The target was a bacterial peptidoglycan-binding protein, with this sequence: MDWRVAKALLTLKDQVNARAPRRSKASDGTIGDAAHASRSSDHNPWISDGRQGVVTAMDITHDPNGGCDANALAEAIRASKDKRVKYIIWNRRIASSAPKDGQPAWAWRPYSGRNPHNHHVHISVGTEKADYDSTAPWAI

The starting design was a 78-residue minibinder: MTKKELKEHFKYVAENPELLFEYLLKYGEENPEAFKAFVIFYQAYEQNGEYNVDELTEEDIEAVEFLYELVKEIKASQ

Backbone model:
Amino acid sequence: MDWRVAKALLTLKDQVNARAPRRSKASDGTIGDAAHASRSSDHNPWISDGRQGVVTAMDITHDPNGGCDANALAEAIRASKDKRVKYIIWNRRIASSAPKDGQPAWAWRPYSGRNPHNHHVHISVGTEKADYDSTAPWAI
Amino acid sequence: MTKKELKEHFKYVAENPELLFEYLLKYGEENPEAFKAFVIFYQAYEQNGEYNVDELTEEDIEAVEFLYELVKEIKASQ
Repeated sequence: MDWRVAKALLTLKDQVNARAPRRSKASDGTIGDAAHASRSSDHNPWISDGRQGVVTAMDITHDPNGGCDANALAEAIRASKDKRVKYIIWNRRIASSAPKDGQPAWAWRPYSGRNPHNHHVHISVGTEKADYDSTAPWAI
Repeated sequence: MTKKELKEHFKYVAENPELLFEYLLKYGEENPEAFKAFVIFYQAYEQNGEYNVDELTEEDIEAVEFLYELVKEIKASQ
């Protein structure tokens, strides 16, 4: 089966890379990356778009010394309330675009998954093509 | 369906991720509904924690039920 990353996430990655061209990518991840292939707990969901699997999640390495502070990136995306986002996981916290666990949409709440996400920020986008394949700029 | 039944089905699906992933790799081009259901389920799992069904949407519940039946079919074929 052939694979691609959702265009919304490629747009995000391109914007981050342009701002921080020397950033470490050691903890970046999508399906098919070396970091992904080595982790059994990797959660890289994808959907069919005809003949391709479309990856709807991406990890971006936390590298403040290289110009990519994942804490700032996560907060910029959360604060933008970008409609393409389903949820963001960073440093033992998760923010969802819908209300969850008695918290309003976009509120940070505790995340108890096995991977604390303290070496990268995880961004998941929605499952509708208009969201996952939108190339609109991210307000980062 | 009752909340208890939904929790049991959610747990059953959550306990078989390798079966579902292997099925999707082999048959996913022929079954795009299964792909979408898996993504919806996985996103619900990540957002709500293991076995937490209290805030599942109608769409989430449909995905859980679809995958519940699929896992049973895969296991019956083994």

The site combined strands and loops. The target's strands contributed residues such as Ile47, Lys86, Tyr87 and Ser96, and its loops supplied Pro45, Trp46, Lys100, Asp101 and Glu128. We'll follow the variants in order, comparing each with the incumbent, the best design up to that point. All structures and binding effects here were predicted by a model, and experiments might tell a different story.

## Variant 1: F35Q/Y42L

We begin with F35Q/Y42L, which replaced two aromatic residues in the binder's third helix. The starting design had no reliable placement on the target, so neither had contacts we could trust. The variant ranked worse. It could not be placed reliably either, leaving no structural explanation.

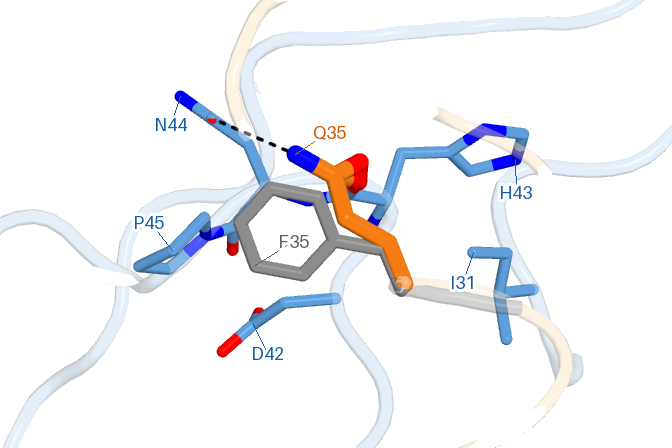
F35Q, with the old binder laid onto the new pose, shows the old side chain in gray, the new one in orange, and target residues including Asp42, His43 and Pro45 in blue. These views use one predicted model apiece and draw its polar contacts as dashes; the discussion ignores those that don't recur across predictions.

## Variant 2: G49S/D60E

G49S/D60E gave a binder loop a hydroxyl group and lengthened an acid in helix 4, again with no dependable earlier contacts. This pair ranked better and became the incumbent. The binder now had a credible pose, with Glu60 forming a salt bridge to the target's Lys100 and Ser49 grazing its Asp101. The longer acid may have helped reach the lysine, but neither swap was tested alone.

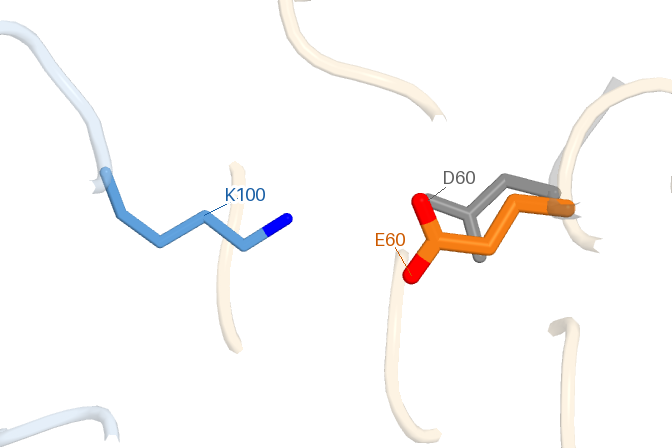
D60E is shown beside the target's Lys100.

## Variant 3: Q43L

Q43L replaced a helix 3 glutamine that lay against the target's Lys86 and Tyr87 and hydrogen-bonded to the backbone of Val125. The variant was predicted to bind far worse, and its placement became uncertain. Leucine's side chain cannot form hydrogen bonds, so the swap probably removed an anchor.

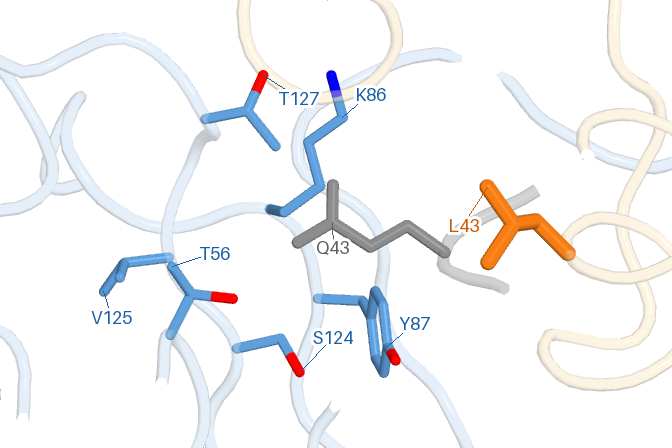
Q43L is laid onto the earlier pose, near target residues Lys86, Tyr87 and Val125.

## Variant 4: Q47A/E59G

Next came Q47A/E59G. The binder's Gln47, in helix 3, touched the target's Tyr87 and Lys100 and hydrogen-bonded to Ser96 and, through its own backbone, Arg109. Glu59, in helix 4, sat near the target's like-charged Glu128.

The result ranked far worse, with no convincing pose. Any relief of repulsion was perhaps outweighed by losing the glutamine's contacts or by glycine loosening a helix.

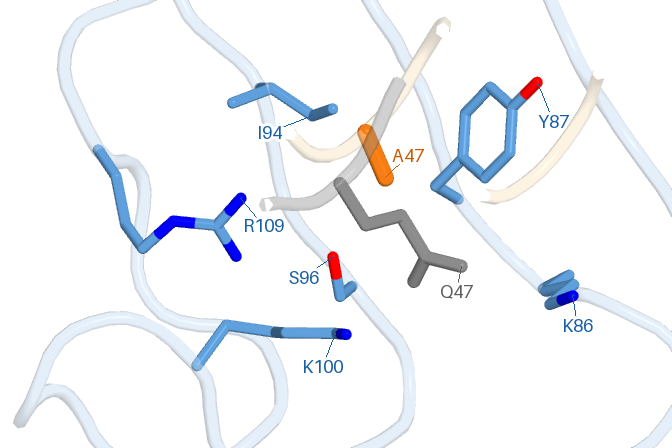
Q47A appears with target residues including Tyr87, Ser96, Lys100 and Arg109.

## Variant 5: F21Y

F21Y added a hydroxyl to a helix 2 ring that only brushed the target's Ala37. The ranking was essentially unchanged, and the incumbent stayed. Tyrosine did settle against the target's Ala37, Ser38 and Trp46, so notice that extra contact did not guarantee better predicted binding.

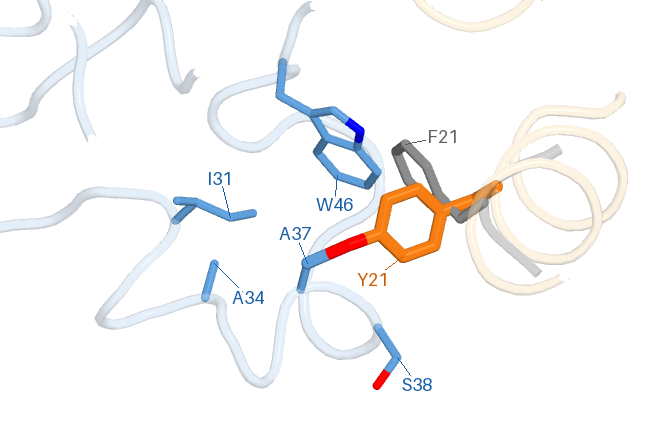
F21Y is drawn with the target's Ala37, Ser38 and Trp46.

## Variant 6: K36H

K36H changed a helix 3 lysine that rested on the target's Ile47 and formed a salt bridge with Glu128. This variant ranked worse and could no longer be positioned with confidence. Histidine is shorter and mostly neutral, so it was probably a poor partner for that acid.

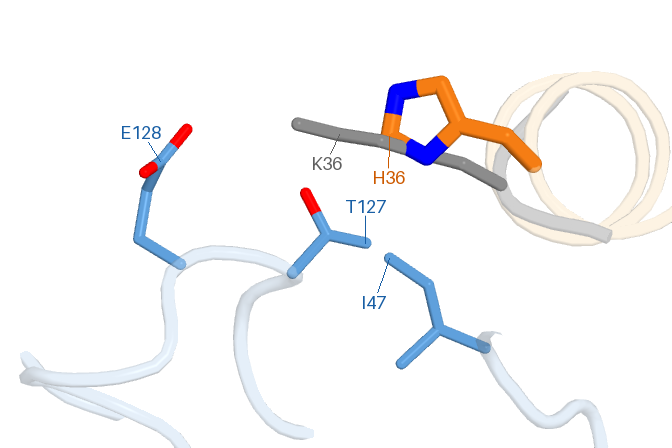
K36H is shown with target residues Ile47, Thr127 and Glu128.

## Variant 7: E18K/N48E

E18K/N48E altered two light contacts: Glu18 in binder helix 2 skimmed the target's Ser38, and Asn48 in a binder loop skimmed Lys100. Predicted binding was worse. Lys18 found no lasting partner, while Glu48 gained a salt bridge to Lys100 but also approached the target's Asp101. Repulsion there may have offset the attraction, though either swap could have been responsible.

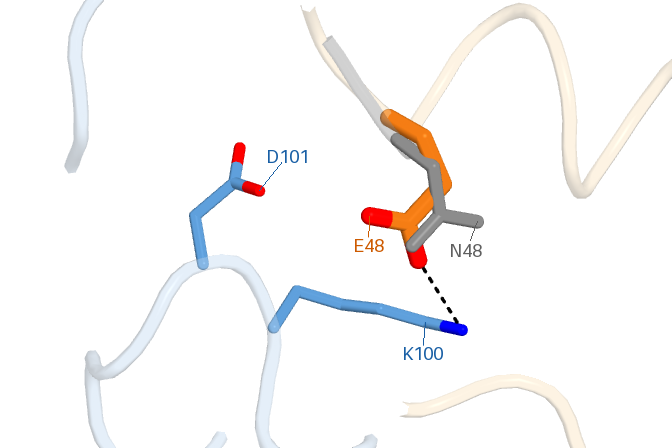
N48E appears beside the target's Lys100 and Asp101.

## Variant 8: F35P

F35P put proline early in helix 3, where phenylalanine had contacted the target's Met1, Trp46, Ile47 and Ser48. It was predicted to bind far better and took over as incumbent. Pro35 kept only the Trp46 contact, so contacts alone don't explain the gain. Perhaps its compact ring and restricted backbone helped seat the helix.

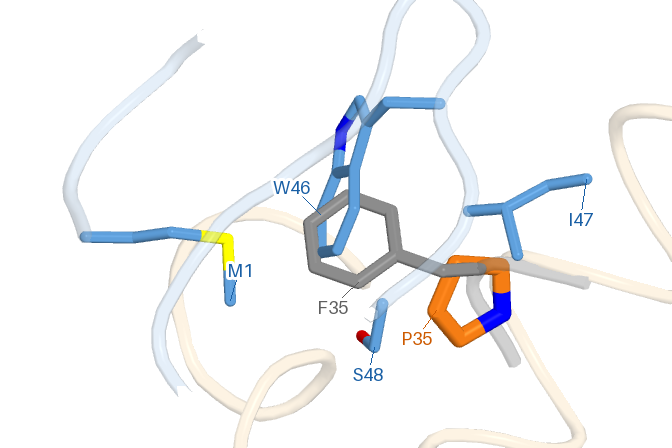
F35P is drawn with target residues Met1, Trp46, Ile47 and Ser48.

## Variant 9: L24D/S49K

L24D/S49K introduced two charges. Leu24, in binder helix 2, had leaned on the target's Trp46, while the binder's Ser49 by now hydrogen-bonded to Asp101. The pair ranked far worse and lacked a trustworthy pose. An acid is a poor substitute for leucine against tryptophan, and lysine may not have fitted the serine's spot despite its complementary charge.

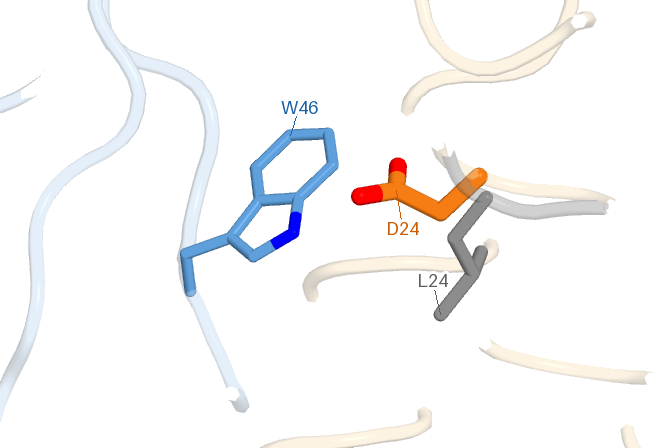
L24D is laid onto the earlier pose beside the target's Trp46.

## Variant 10: P35K/V39L

Both swaps in P35K/V39L fell in helix 3. Pro35 touched the target's Trp46, and Val39 nestled among Pro45, Trp46, Ile47 and Thr127. The variant was predicted to bind far worse.

Lys35 still met Trp46, but Leu39 traded Pro45 for the target's Asp42. The binder's Phe38 and Tyr42 also left Pro45 for other partners. The larger leucine may have disturbed the helix's seating, although this pair could not separate the two effects.

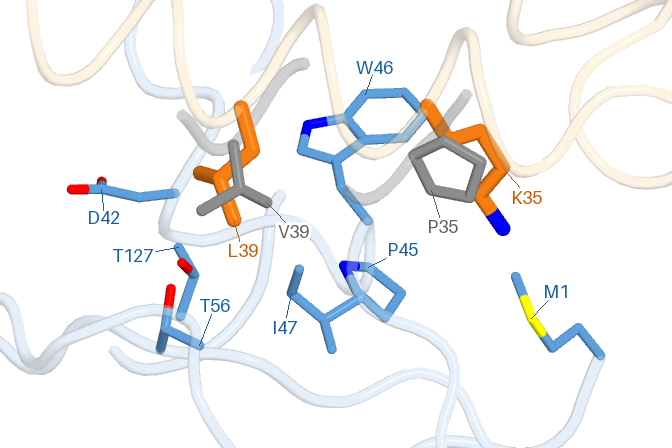
P35K/V39L appears with target residues including Asp42, Pro45, Trp46 and Ile47.

## Variant 11: E18P/V64I

E18P/V64I changed positions in helices 2 and 4, neither in steady contact with the target at this stage. It ranked better, and both swaps were carried forward.

The new residues made no persistent target contact either. Elsewhere, the binder's Ser49 gained a backbone hydrogen bond to the target's Asp101, its Glu55 no longer sat close to that acid, and its Leu25 left the target's Trp3. The benefit was presumably indirect, through the binder's own shape or rigidity.

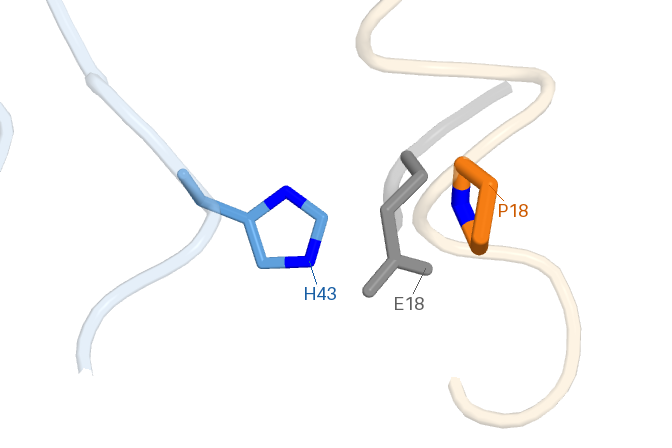
E18P is shown with the target's His43.

## Variant 12: P17L/S49L

P17L/S49L replaced a helix 2 proline with no regular target partner and the loop serine that bonded to the target's Asp101 through both backbone and side chain. Binding was predicted to be far worse.

Leu17 stayed out of contact and Leu49 hardly reached Asp101. The pose shifted, and the losses included the salt bridge from binder Lys36 to target Glu128. Removing serine's hydrogen bonds was a plausible cause, though losing the proline may have contributed.

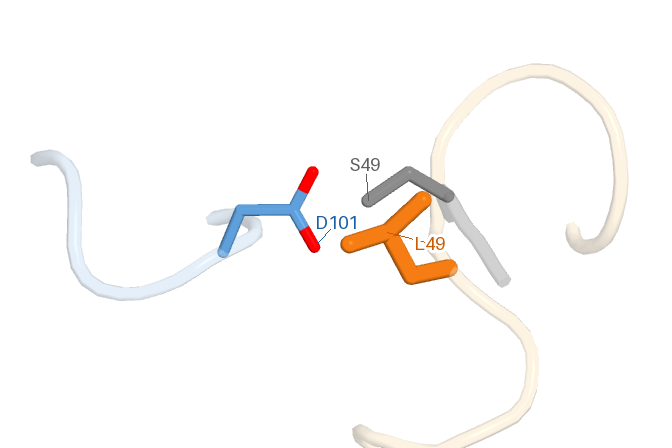
S49L is drawn beside the target's Asp101.

## Variant 13: P35K

Here P35K came alone, replacing the proline that rested on the target's Trp46. It ranked worse. Lysine kept that contact, and the binder's Phe21 and Phe38 joined it, but Val39 and Ile40 lost the target's Thr127, and Gln43 lost Lys86. This suggested that proline mattered for positioning the rest of helix 3.

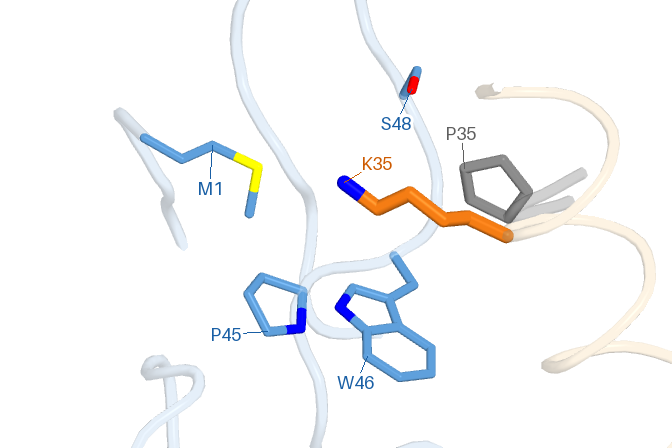
P35K appears with target residues Met1, Pro45, Trp46 and Ser48.

## Variant 14: V39H/E55Q

V39H/E55Q changed the valine lying among the target's Pro45, Trp46, Ile47 and Thr127. It also neutralized a binder loop acid that touched the target's Pro99 and Lys100 and hydrogen-bonded to the backbone of Asp101 and Gly102. The variant ranked far worse.

Gln55 preserved those contacts and added a backbone hydrogen bond to Lys100. His39 reached the target's Asp42 and bonded to Thr56, but lost Pro45 and Thr127. That made the bulky histidine the likelier cause, without proving it.

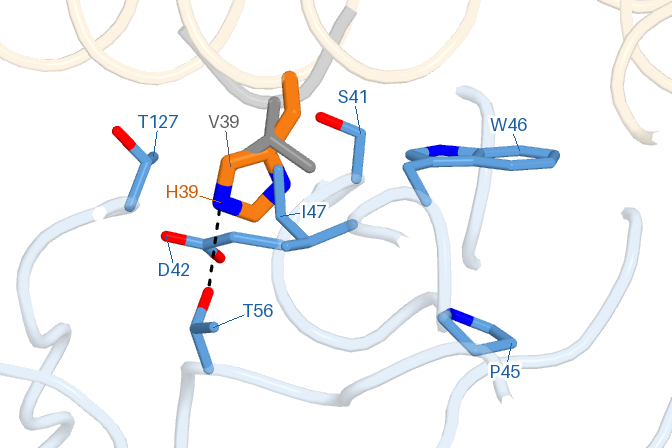
V39H is shown among target residues including Asp42, Pro45, Thr56 and Thr127.

## Variant 15: P35Y/I40V

In helix 3, P35Y/I40V enlarged the residue touching the target's Trp46 and trimmed one touching Thr127. The prediction was for far worse binding. Tyr35 contacted Trp46 and Met1, and the binder's Glu29 gained a hydrogen bond to Met1's backbone, but Val40 scarcely reached Thr127. Losing proline's constraint, thinning the packing at Thr127, or both could account for the drop.

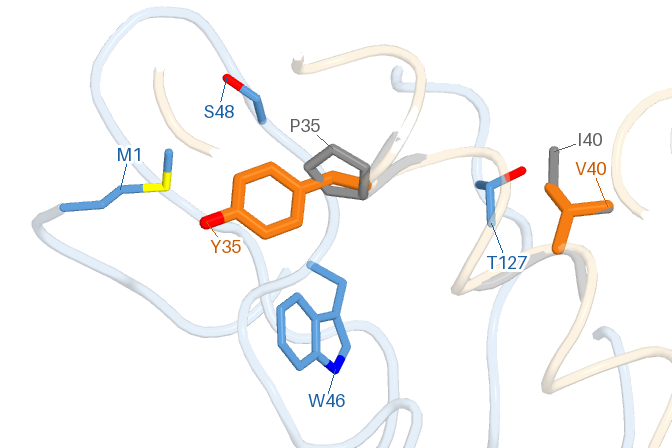
P35Y/I40V is drawn with the target's Met1, Trp46, Ser48 and Thr127.

## Variant 16: Q47L

Q47L changed only the glutamine that lay against the target's Tyr87 and Lys100 and bonded to Ser96 and Arg109. It ranked far worse. Leucine touched Lys86 and Tyr87 but made neither hydrogen bond, and farther away the binder's Lys36 lost its salt bridge. Hydrophobic contact apparently could not replace the polar bonds that helped align the binder.

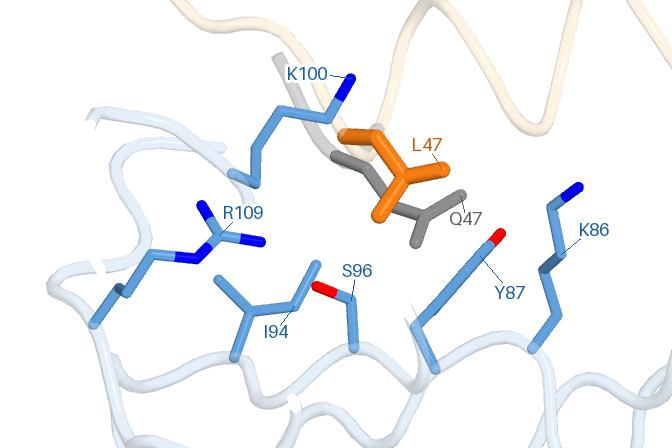
Q47L appears with target residues including Lys86, Tyr87, Ser96 and Arg109.

## Variant 17: V39I/E50H

V39I/E50H added one carbon to the valine contacting the target's Pro45, Trp46, Ile47 and Thr127, and replaced a binder loop acid with no consistent target contact. This pair was predicted to bind far worse.

His50 found no partner. Ile39 picked up the target's Asp42 but lost Pro45 and Thr127, and the binder's Ile40 also left Thr127. Even this small enlargement may have been too much, though E50H could not be ruled out.

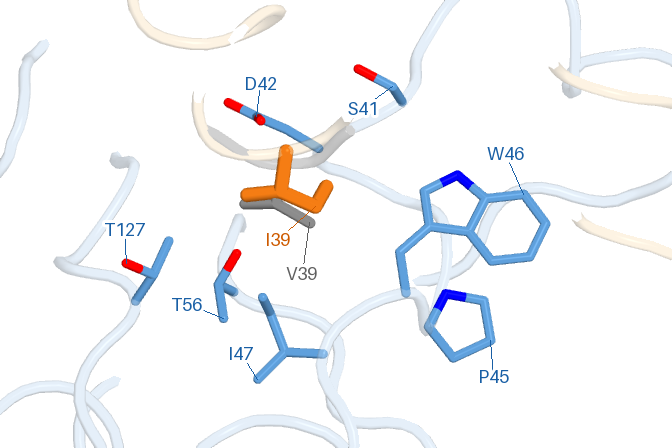
V39I is shown with target residues including Asp42, Pro45, Trp46 and Thr127.

## What the predictions favored

The best design overall was variant 11, which carried E18P/F35P/G49S/D60E/V64I: MTKKELKEHFKYVAENPPLLFEYLLKYGEENPEAPKAFVIFYQAYEQNSEYNVDELTEEEIEAIEFLYELVKEIKASQ

It ranked far better than the start, and its interface was predicted with confidence.

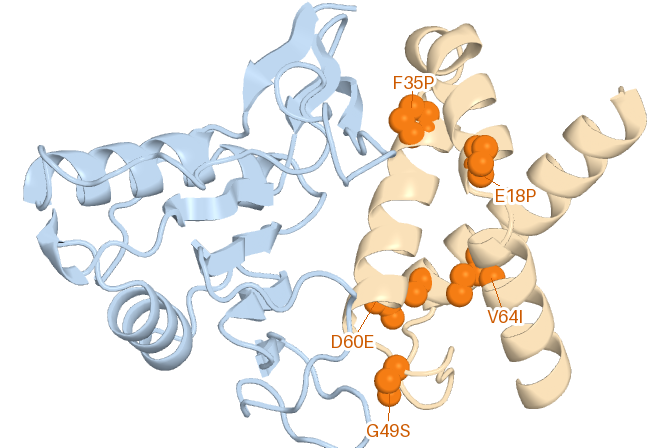
The whole final complex is shown with the target in pale blue, the binder in pale orange, and side chains that differ from the start as orange spheres.

So what did this target want? The predictions favored a binder whose third helix joined a hydrophobic patch to a polar one. Around the target's Pro45, Trp46, Ile47 and Thr127, they favored compact proline at binder position 35 and valine at 39, supported by nonpolar Leu24, Phe38 and Ile40. Farther along, they favored glutamines at 43 and 47, which could both lie against the target's Tyr87 and form hydrogen bonds.

Around that core, the preferred design paired binder Lys36 with target Glu128, and binder Glu60 with target Lys100. Small, polar Ser49 bonded to the target's Asp101, while Glu55 engaged the backbone of the same target loop.

The clearest things to avoid, from single swaps, were leucine in place of either glutamine, histidine at 36 and lysine at 35. Paired swaps also argued against an acid at 24, large residues at 49, and anything bigger than valine at 39, where every replacement lost the target's Pro45. Predicted binding seemed to depend more on preserving this fit than on adding contacts.